# A minibinder against a TACK group nucleotidyltransferase

We start with a 63-residue minibinder whose two helices and connecting loop lie against a nucleotidyltransferase family protein from the TACK group.

Here is the target: MVGYGRALHRENEILKTIRAFADAGLNFIVVGGYAVSGLGRHRFSVELDVIVDEKDLDTFTKILKESVFEQHAEGAGFDEANGGRFVSYIKRIDGLPATVDLLVGSLVCRATNASWSYEYIRRHSIATEVSGIELSVKCRVPERELLIAIKIHSGRRAD

And here is the starting design: MTAEERIEKYRKFLERQYERIKATGSFDDGQSIDTDDPEDLEILRKALKMALAEMRENILKEQ

The predicted pose of the binder on its target:
């Protein structure tokens, strides 16, 4: 088990990163593990997934590099459940990896090849508090229905 | 495969995922819903409708 104090430090740094995006006036929607609008209890997450407008990508990159993240990967498709164009950044916090995945312009569900455009997700998103143990940050997340719809598309096991 | 055939194939897939989640209360990523809560079940049903509509729209745009 990862030590509680180190996991908490990583979570705080990820939440501060979200705050930096928000303070810069960027348009983005937090998806994945940090978008926990009533879908279970708190868990420490290794990665931050953010869908972004392509026009803002350079500014996201600048902020991430100022926070000492390094580009780790880019391309299309990054796991069985989620695909599409992305740029991934990583740093280590107390020896633990922390990643930020920028999903550029859309989120693609690999099982069905359904594409959820940035505009569609934004239209079905709300501004809310994303909370960790110690910190919270106001940002946009998908409404619960859309979060669940994306999870329905992402099934790995049929039957 | 025609668009109609793809739509029907993925409709069956999405409905099977819905039934599995409804039966278990669990998503593949370990998050969960309360299958005894009528509000959670209604949200799950609405989410299936949303998922089906988006899948159909995406396939038809590829025509």
């Amino acid at each position: 088990m990862v030590g509680y104090g180190r996991a908490l430090h990583r979570e705080n740094e990820i939440l501060k990163t979200i705050r930096a995006f928000a303070d810069a006036g960027l348009n983005f929607i937090v998806v994945g593990g940090y978008a926990v609008s009533g879908l279970g209890r708190h868990r420490f997450s290794v990665e931050l997934d953010v869908i972004v407008d392509e026009k803002d990508l350079d500014t996201f990159t600048k902020i991430l590099k100022e926070s000492v993240f390094e580009q780790h990967a880019e391309g299309a498709g990054f796991d069985e459940a989620n695909g599409g164009r992305f740029v991934s950044y990583i740093k280590r916090i107390d020896g633990l990896p922390a990643t930020v995945d920028l999903l550029v312009g859309s989120l693609v569900c690999r099982a069905t090849n359904a594409s959820w455009s940035y505009e569609y997700i934004r239209r079905h998103s709300i501004a809310t508090e994303v909370s960790g143990i110690e910190l919270s940050v106001k940002c946009r997340v998908p409404e619960r229905e859309l979060l669940i719809a994306i999870k329905i598309h992402s099934g790995r096991r049929a039957d | 495969m025609t668009a109609e055939e793809r739509i029907e194939k993925y409709r069956k897939f999405l409905e099977r995922q819905y039934e599995r989640i409804k039966a278990t209360g669990s998503f593949d990523d370990g998050q969960s819903i309360d299958t005894d809560d009528p509000e959670d079940l209604e949200i799950l049903r609405k989410a299936l409708k949303m998922a089906l509509a988006e899948m159909r729209e995406n396939i038809l745009k590829e025509q």

On the binder's first helix, Phe13 and Leu14 cover target residues around Thr112 and Ile152. The binder's loop gathers around target Lys151, and its second helix runs from target Arg144, past Ala149, to the strand carrying Trp116.

All structures here come from a model, and all effects on binding are computed from them, not measured. We compare each mutant with the parent sequence, meaning the best design so far. Replacements are always in the binder, and I will say when residues are the target's.

## The loop and its flanking helices

Our first mutant has tyrosine in place of Phe27, a loop residue resting on target Ile148 and Lys151. Predicted affinity is much lower. The ring keeps both partners, but contacts shift along the helices, and Leu14 loses target Ile152. Perhaps the added hydroxyl is hard to accommodate without disturbing the fit.

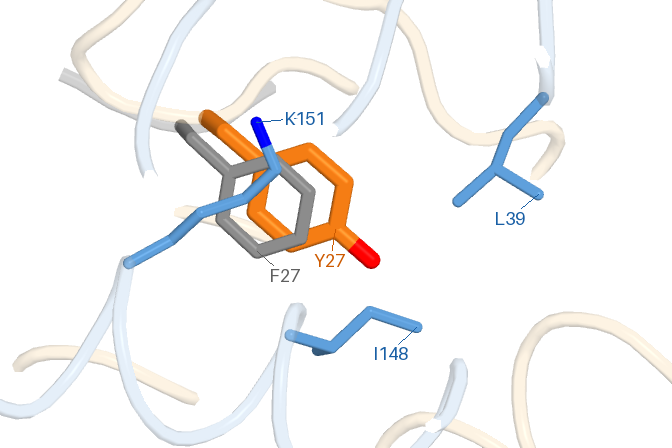
Tyrosine in place of Phe27 near target Ile148 and Lys151, with the old side chain gray, the new one orange and target residues blue. In every panel, a dashed line is a polar contact in that particular model; a bond that most other predictions lack is treated as absent in the text.

Next, take valine in place of Ile33 and leucine in place of Ala47. In the loop, Ile33 only grazes target Leu39 and Arg144, while Ala47, on the second helix, sits against target Glu145, Ile148 and Ala149. This pair gives far lower predicted affinity, and the model cannot place the binder reliably. Leucine may crowd the target helix, though we cannot separate the replacements.

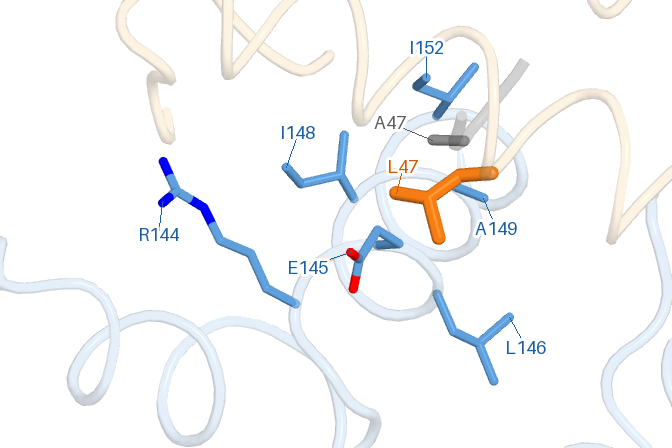
Leucine in place of Ala47, with target Glu145, Ile148 and Ala149.

What about asparagine in place of Tyr10, which leans from the first helix onto target Thr112? Predicted affinity is essentially unchanged, and we keep the parent sequence. Asparagine retains that contact and hydrogen-bonds to target Arg157. Elsewhere, Glu54 gains a hydrogen bond to target Tyr120, and Asp28 loses its bond to target Arg156. The ring appears dispensable.

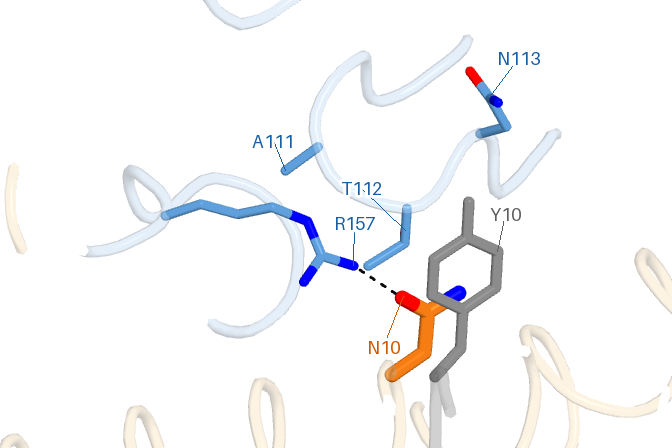
Asparagine in place of Tyr10, with target Thr112 and Arg157.

Now we have leucine in place of Gln17, which meets target Gly155 from the first helix, and aspartate in place of Glu54, which meets target Trp116 from the second. Predicted affinity comes out much lower, with no dependable binding arrangement. Losing a polar group at 17 or shortening the reach at 54 could each be responsible.

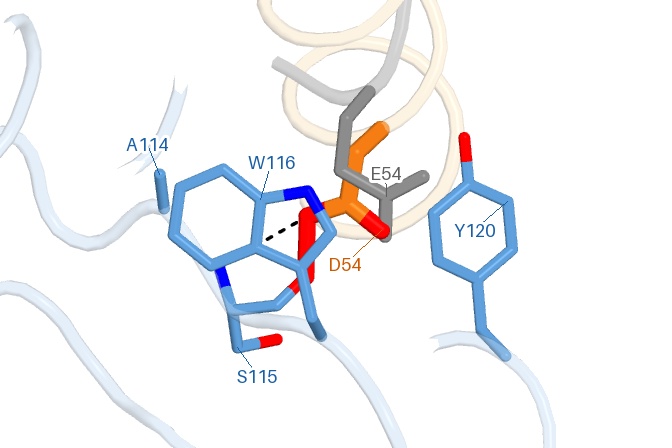
Aspartate in place of Glu54, with target Ser115, Trp116 and Tyr120.

## Along the second helix

Consider glutamine in place of Ala51. The alanine lies against target Ala149, and its backbone hydrogen-bonds to target His153. The mutant's predicted affinity is far lower, and its position on the target is uncertain. The likely difficulty is fitting a long polar side chain where the helices approach so closely.

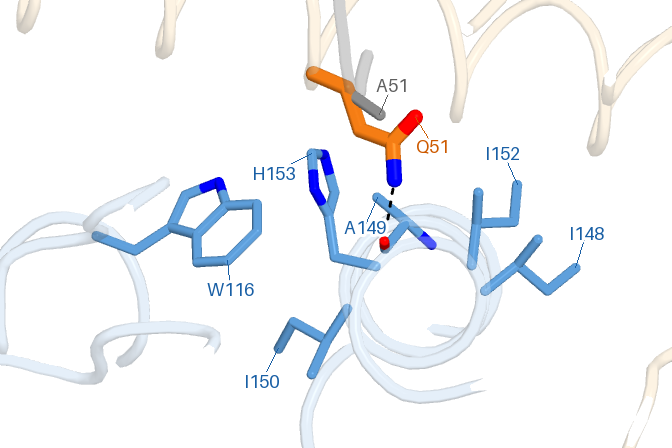
Glutamine in place of Ala51, with target Ala149, Ile152 and His153.

One turn back, we put tyrosine in place of Leu48, which just brushes target Ile152. Predicted affinity is higher, and this becomes the parent sequence. Tyrosine itself still hardly reaches the target, so its own contacts do not explain the gain. Elsewhere, Asp28 meets target Gly155, Ser32 forms a backbone hydrogen bond with target Gly40, and Glu54 bonds to target Tyr120. The ring may subtly change how the binder settles.

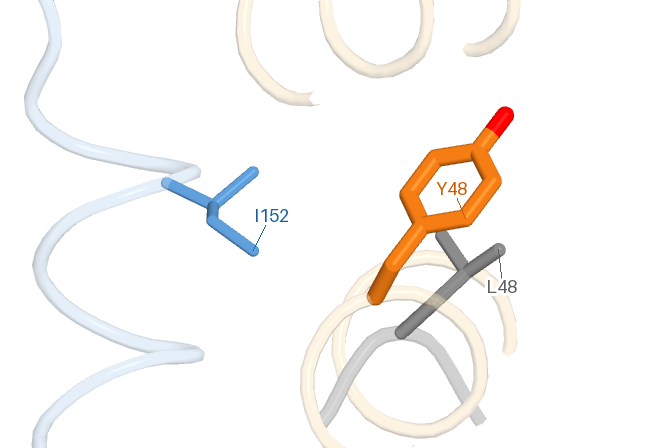
Tyrosine in place of Leu48, with target Ile152.

With Tyr48 carried forward, we try tyrosine in place of Ala51, again beside target Ala149 and His153. Here predicted affinity is lower. The ring contacts target Trp116, Ala149 and His153, but Leu14 loses target His153, and Phe13 and Asp28 lose target Gly155. As with glutamine, extra bulk probably interferes with close seating, although the ring's contacts may partly compensate.

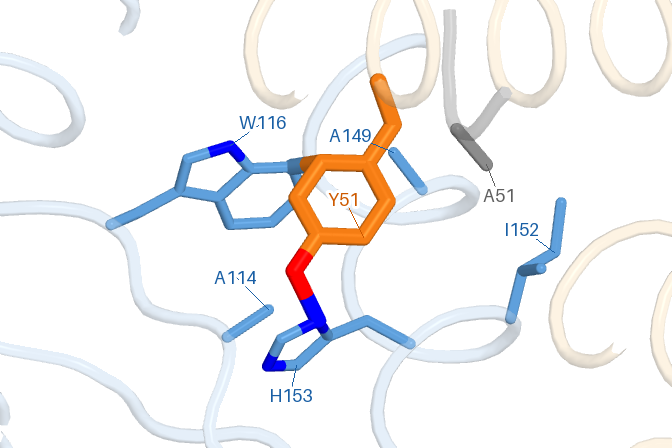
Tyrosine in place of Ala51, with target Trp116, Ala149 and His153.

Farther along comes glutamine in place of both Glu54 and Glu62. Glu54 rests on target Trp116 and hydrogen-bonds to it and to target Tyr120, whereas Glu62 has no consistent partner. We get higher predicted affinity, and both replacements join Tyr48 in the parent sequence. Gln54 stays on target Trp116 and now bonds to the backbone of target Ser115, while Gln62 meets target Glu80. Met50 also reaches target Trp116, though some loop contacts disappear. An amide can donate a hydrogen bond and avoids repelling a nearby acid, so either replacement might help.

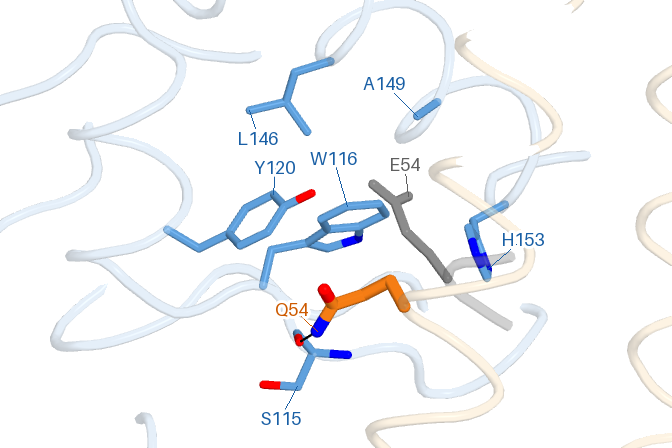
Glutamine in place of Glu54, with target Ser115, Trp116 and Tyr120.

## Around target Lys151 and the neighboring hydrophobic surface

Back in the loop, we have glutamate in place of Gln31 and glycine in place of Ser32. Gln31 hydrogen-bonds to target Lys151, and Ser32 pairs backbone to backbone with target Leu39. Predicted affinity is much lower, and no clear docking emerges. An acid near lysine looks attractive, but the charge may be costly to shield from water, or glycine may loosen the loop.

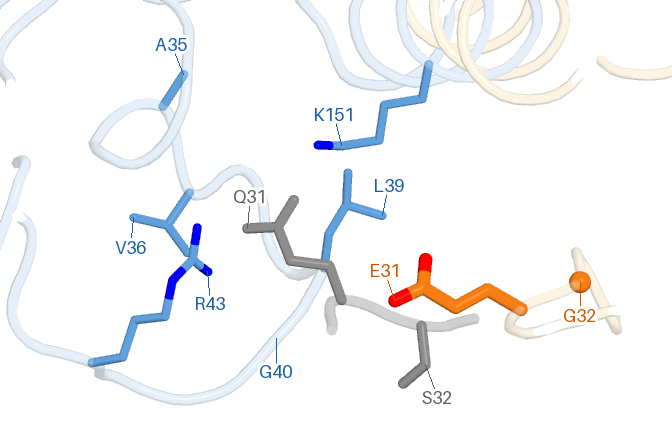
Glutamate in place of Gln31 and glycine in place of Ser32, overlaid on the parent's pose near target Leu39 and Lys151.

The next mutant combines methionine in place of Phe13 with isoleucine in place of Tyr48. Phe13 covers target Ala111 and Thr112, and Tyr48 skims target Ile152. The result is far lower predicted affinity. The binder shifts: Ile48 presses on target Ile152, but Met13 makes only glancing contact, and Leu14 loses target Ile152 and His153. Either replacement could have unseated the first helix.

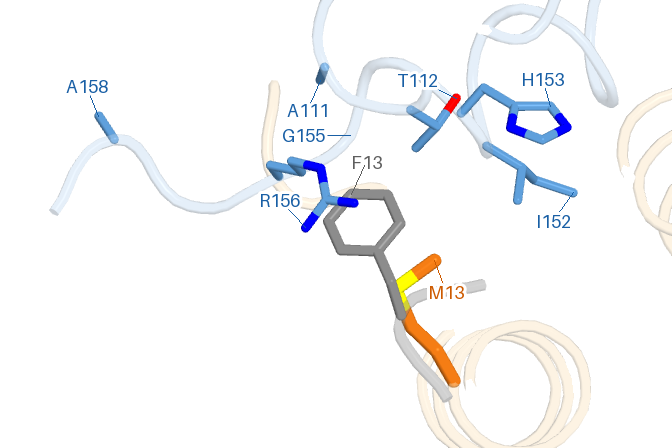
Methionine in place of Phe13, with target Ala111, Thr112 and Arg156.

Now take tyrosine in place of Ile33 and tryptophan in place of Met50. Ile33 lightly touches target Leu39, Arg144 and Ile148, while Met50 spreads across target Trp116, Glu145, Leu146 and Ala149. Predicted affinity ends up much lower. Tyr33 finds no lasting partner, and Trp50 keeps only target Leu146 and Ala149. Lys9 and Tyr10 gain contacts, but Phe27, Ala47 and Ala51 lose some. A rigid indole may follow this surface less well than flexible methionine, though Tyr33 could also contribute.

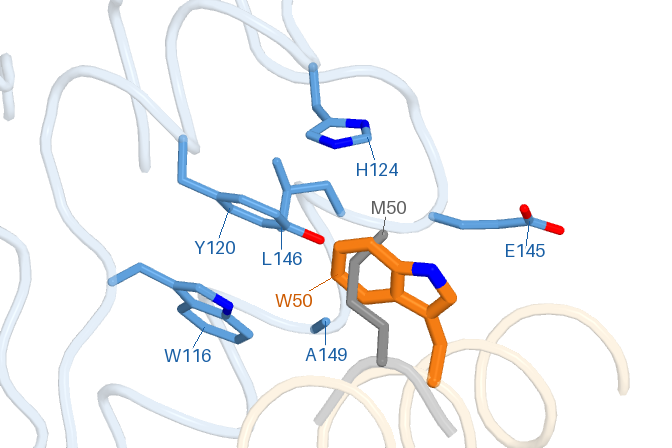
Tryptophan in place of Met50, with target Trp116, Glu145, Leu146 and Ala149.

Suppose we put arginine in place of Leu14, which nestles against target Ile152 and His153. That makes predicted affinity far lower. Arginine keeps both neighbors, but Ile21 loses target Ile152. Around target Lys151, Phe27 loses contact and the salt bridge passes from Asp29 to Asp28. A long charged side chain seems to suit this largely nonpolar spot poorly, with effects that reach the loop.

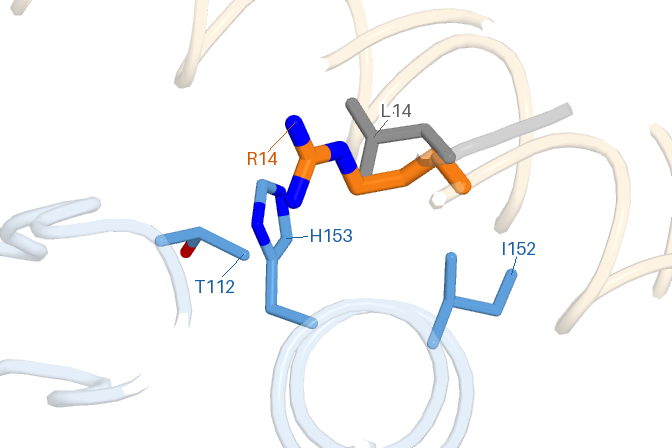
Arginine in place of Leu14, with target Thr112, Ile152 and His153.

## The target-facing sides of both helices

Here is serine in place of Ala47, together with alanine in place of Asn58. Ala47 contacts target Glu145, Ile148 and Ala149, and Asn58 lies on target Ser115 and hydrogen-bonds to its backbone. Predicted affinity is lower for this mutant. Ser47 keeps its neighbors and adds a bond to the backbone of target Glu145, but Ala58 loses its hold and Met50 leaves target Trp116. The losses along the target strand may outweigh the new bond.

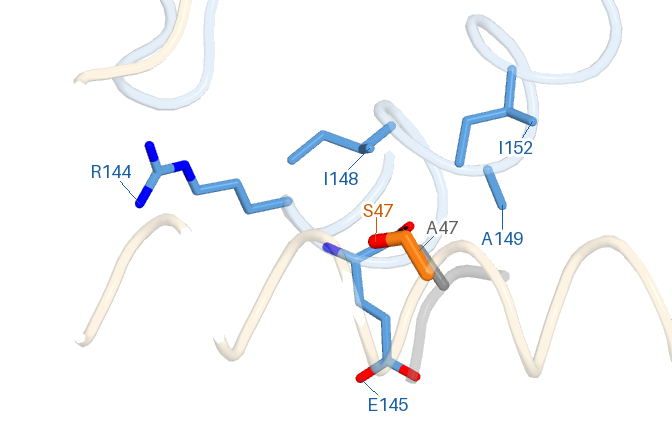
Serine in place of Ala47, with target Glu145, Ile148 and Ala149.

On the first helix, we try isoleucine in place of Phe13, the ring over target Ala111 and Thr112. We see much lower predicted affinity and no trustworthy placement. Hydrophobicity alone is apparently not enough: a shorter, beta-branched side chain may lack the ring's reach and flat surface.

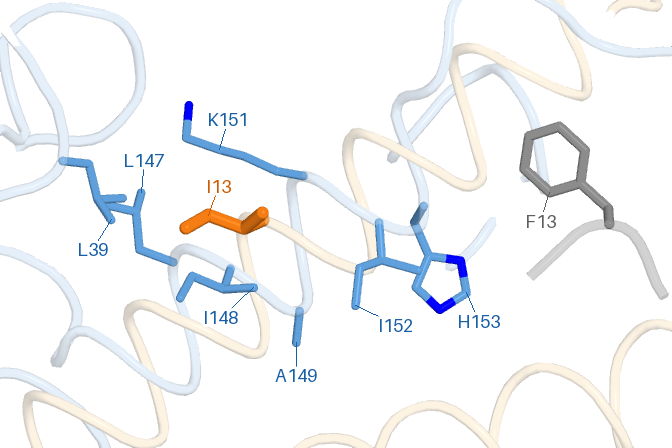
Isoleucine in place of Phe13, overlaid on the parent's pose with target Lys151, Ile152 and His153.

Another mutant pairs glutamate in place of Asp29 with glutamine in place of Ala51. Asp29, in the loop, makes a salt bridge to target Lys151 and a backbone hydrogen bond to target Arg43. Ala51 now meets target Ala149, Ile152 and His153. Predicted affinity is far lower, and the modelled complex is unreliable. Gln51 was already damaging alone, so we learn little about Glu29.

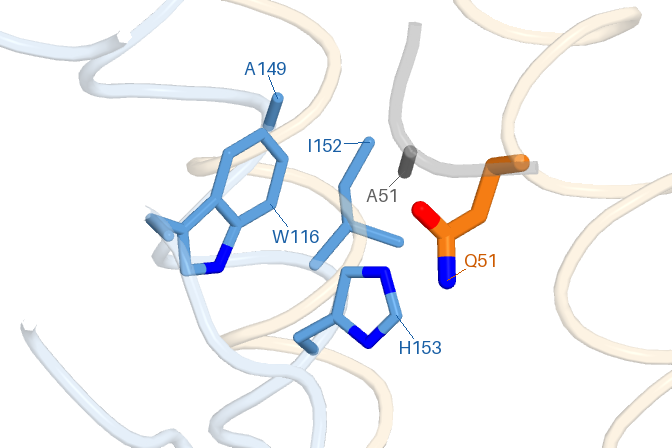
Glutamine in place of Ala51, overlaid on the parent's pose near target Ala149, Ile152 and His153.

What happens with glutamine in place of Leu14 and alanine in place of Ile21? Both original residues touch target Ile152 from the first helix, and Leu14 also touches target His153. Predicted affinity is much lower. Gln14 hydrogen-bonds to that histidine, but neither position holds target Ile152, which Phe27 now contacts. Met50 also loses target Trp116 and Ala149. The polar bond probably cannot repay the lost hydrophobic packing.

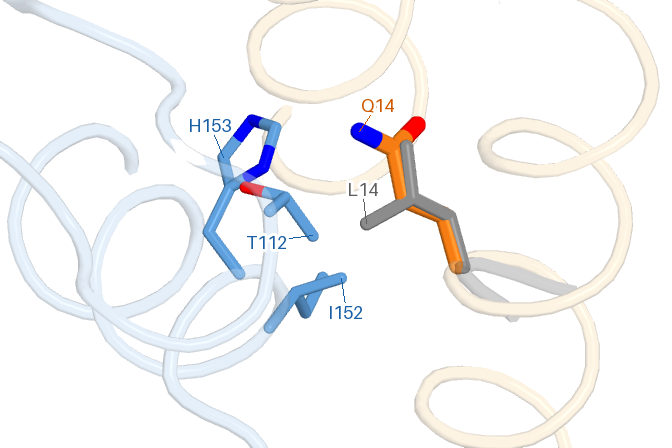
Glutamine in place of Leu14, with target Ile152 and His153.

Then we have histidine in place of Phe13, beside target Ala111 and Thr112, and arginine in place of Gln17, which now rests on target Ile152. Together they leave predicted affinity far lower, without a well-defined position for the binder. A smaller polar ring at 13 or a charge beside target Ile152 could each disrupt the fit.

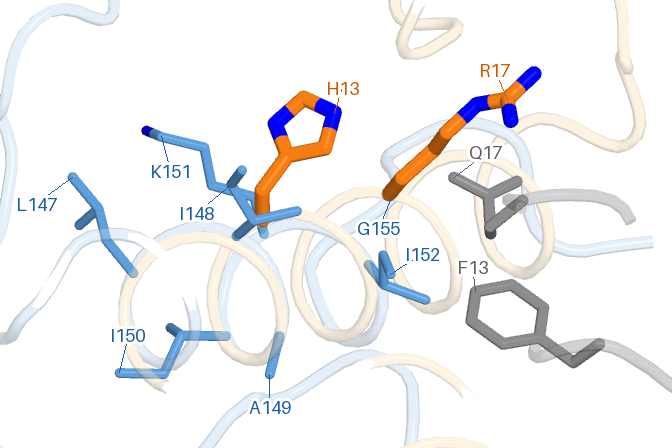
Histidine in place of Phe13 and arginine in place of Gln17, overlaid on the parent's pose with target Lys151, Ile152 and Gly155.

Consider also tyrosine in place of Leu14 and glutamine in place of Ala47. The leucine contacts target Ile152 and His153, and the alanine contacts target Glu145, Ile148 and Ala149. Predicted affinity is much lower, and the model settles on no convincing arrangement. Both replacements add bulk and polarity at close contacts, so either may cause crowding.

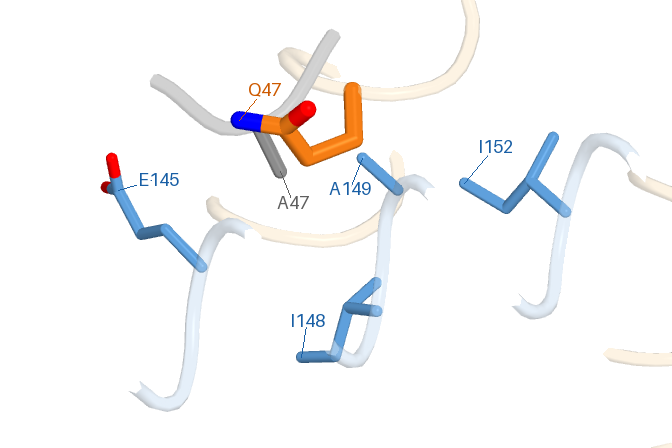
Glutamine in place of Ala47, with target Glu145, Ile148 and Ala149.

## The interface as a whole

The best design carries tyrosine in place of Leu48 and glutamine in place of both Glu54 and Glu62. Its predicted affinity is much higher than the starting design's, and its interface is modelled with confidence.

Here is its sequence: MTAEERIEKYRKFLERQYERIKATGSFDDGQSIDTDDPEDLEILRKAYKMALAQMRENILKQQ

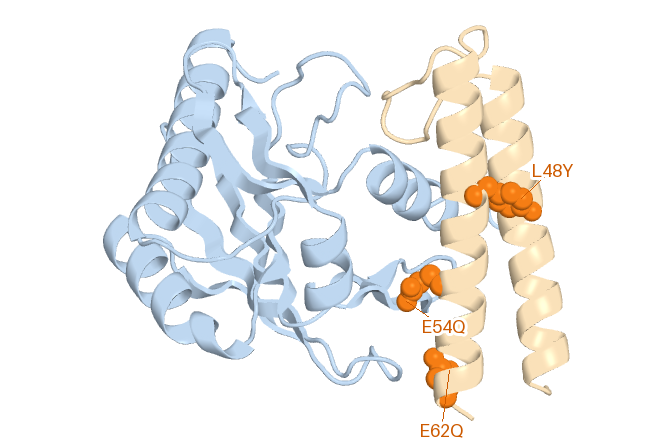
The whole final complex, with the target pale blue, the binder pale orange and side chains that differ from the start as orange spheres.

So what does this target want? The predictions favor a close hydrophobic fit: phenylalanine at binder position 13 over target Ala111 and Thr112, leucine at 14 against target Ile152 and His153, and phenylalanine at 27 against target Ile148 and Lys151. They favor a small alanine at 51 and, on the weaker evidence of paired replacements, alanine at 47, isoleucine at 21 and flexible methionine at 50.

Around that core, the favored design uses polar side chains. Asp29 and Gln31 engage target Lys151, while Gln54 and Asn58 bond to the backbone of target Ser115. Neutral amides are preferred to acids at 54 and 62, taken together. Tyrosine is preferred to leucine at 48, perhaps indirectly, and position 10 tolerates asparagine.

The predictions argue against bulk at the two alanines, charge or polarity at 14, a hydroxyl on the ring at 27, and giving up phenylalanine at 13. Above all, they discourage trading the snug fit along the target helix for a new local contact.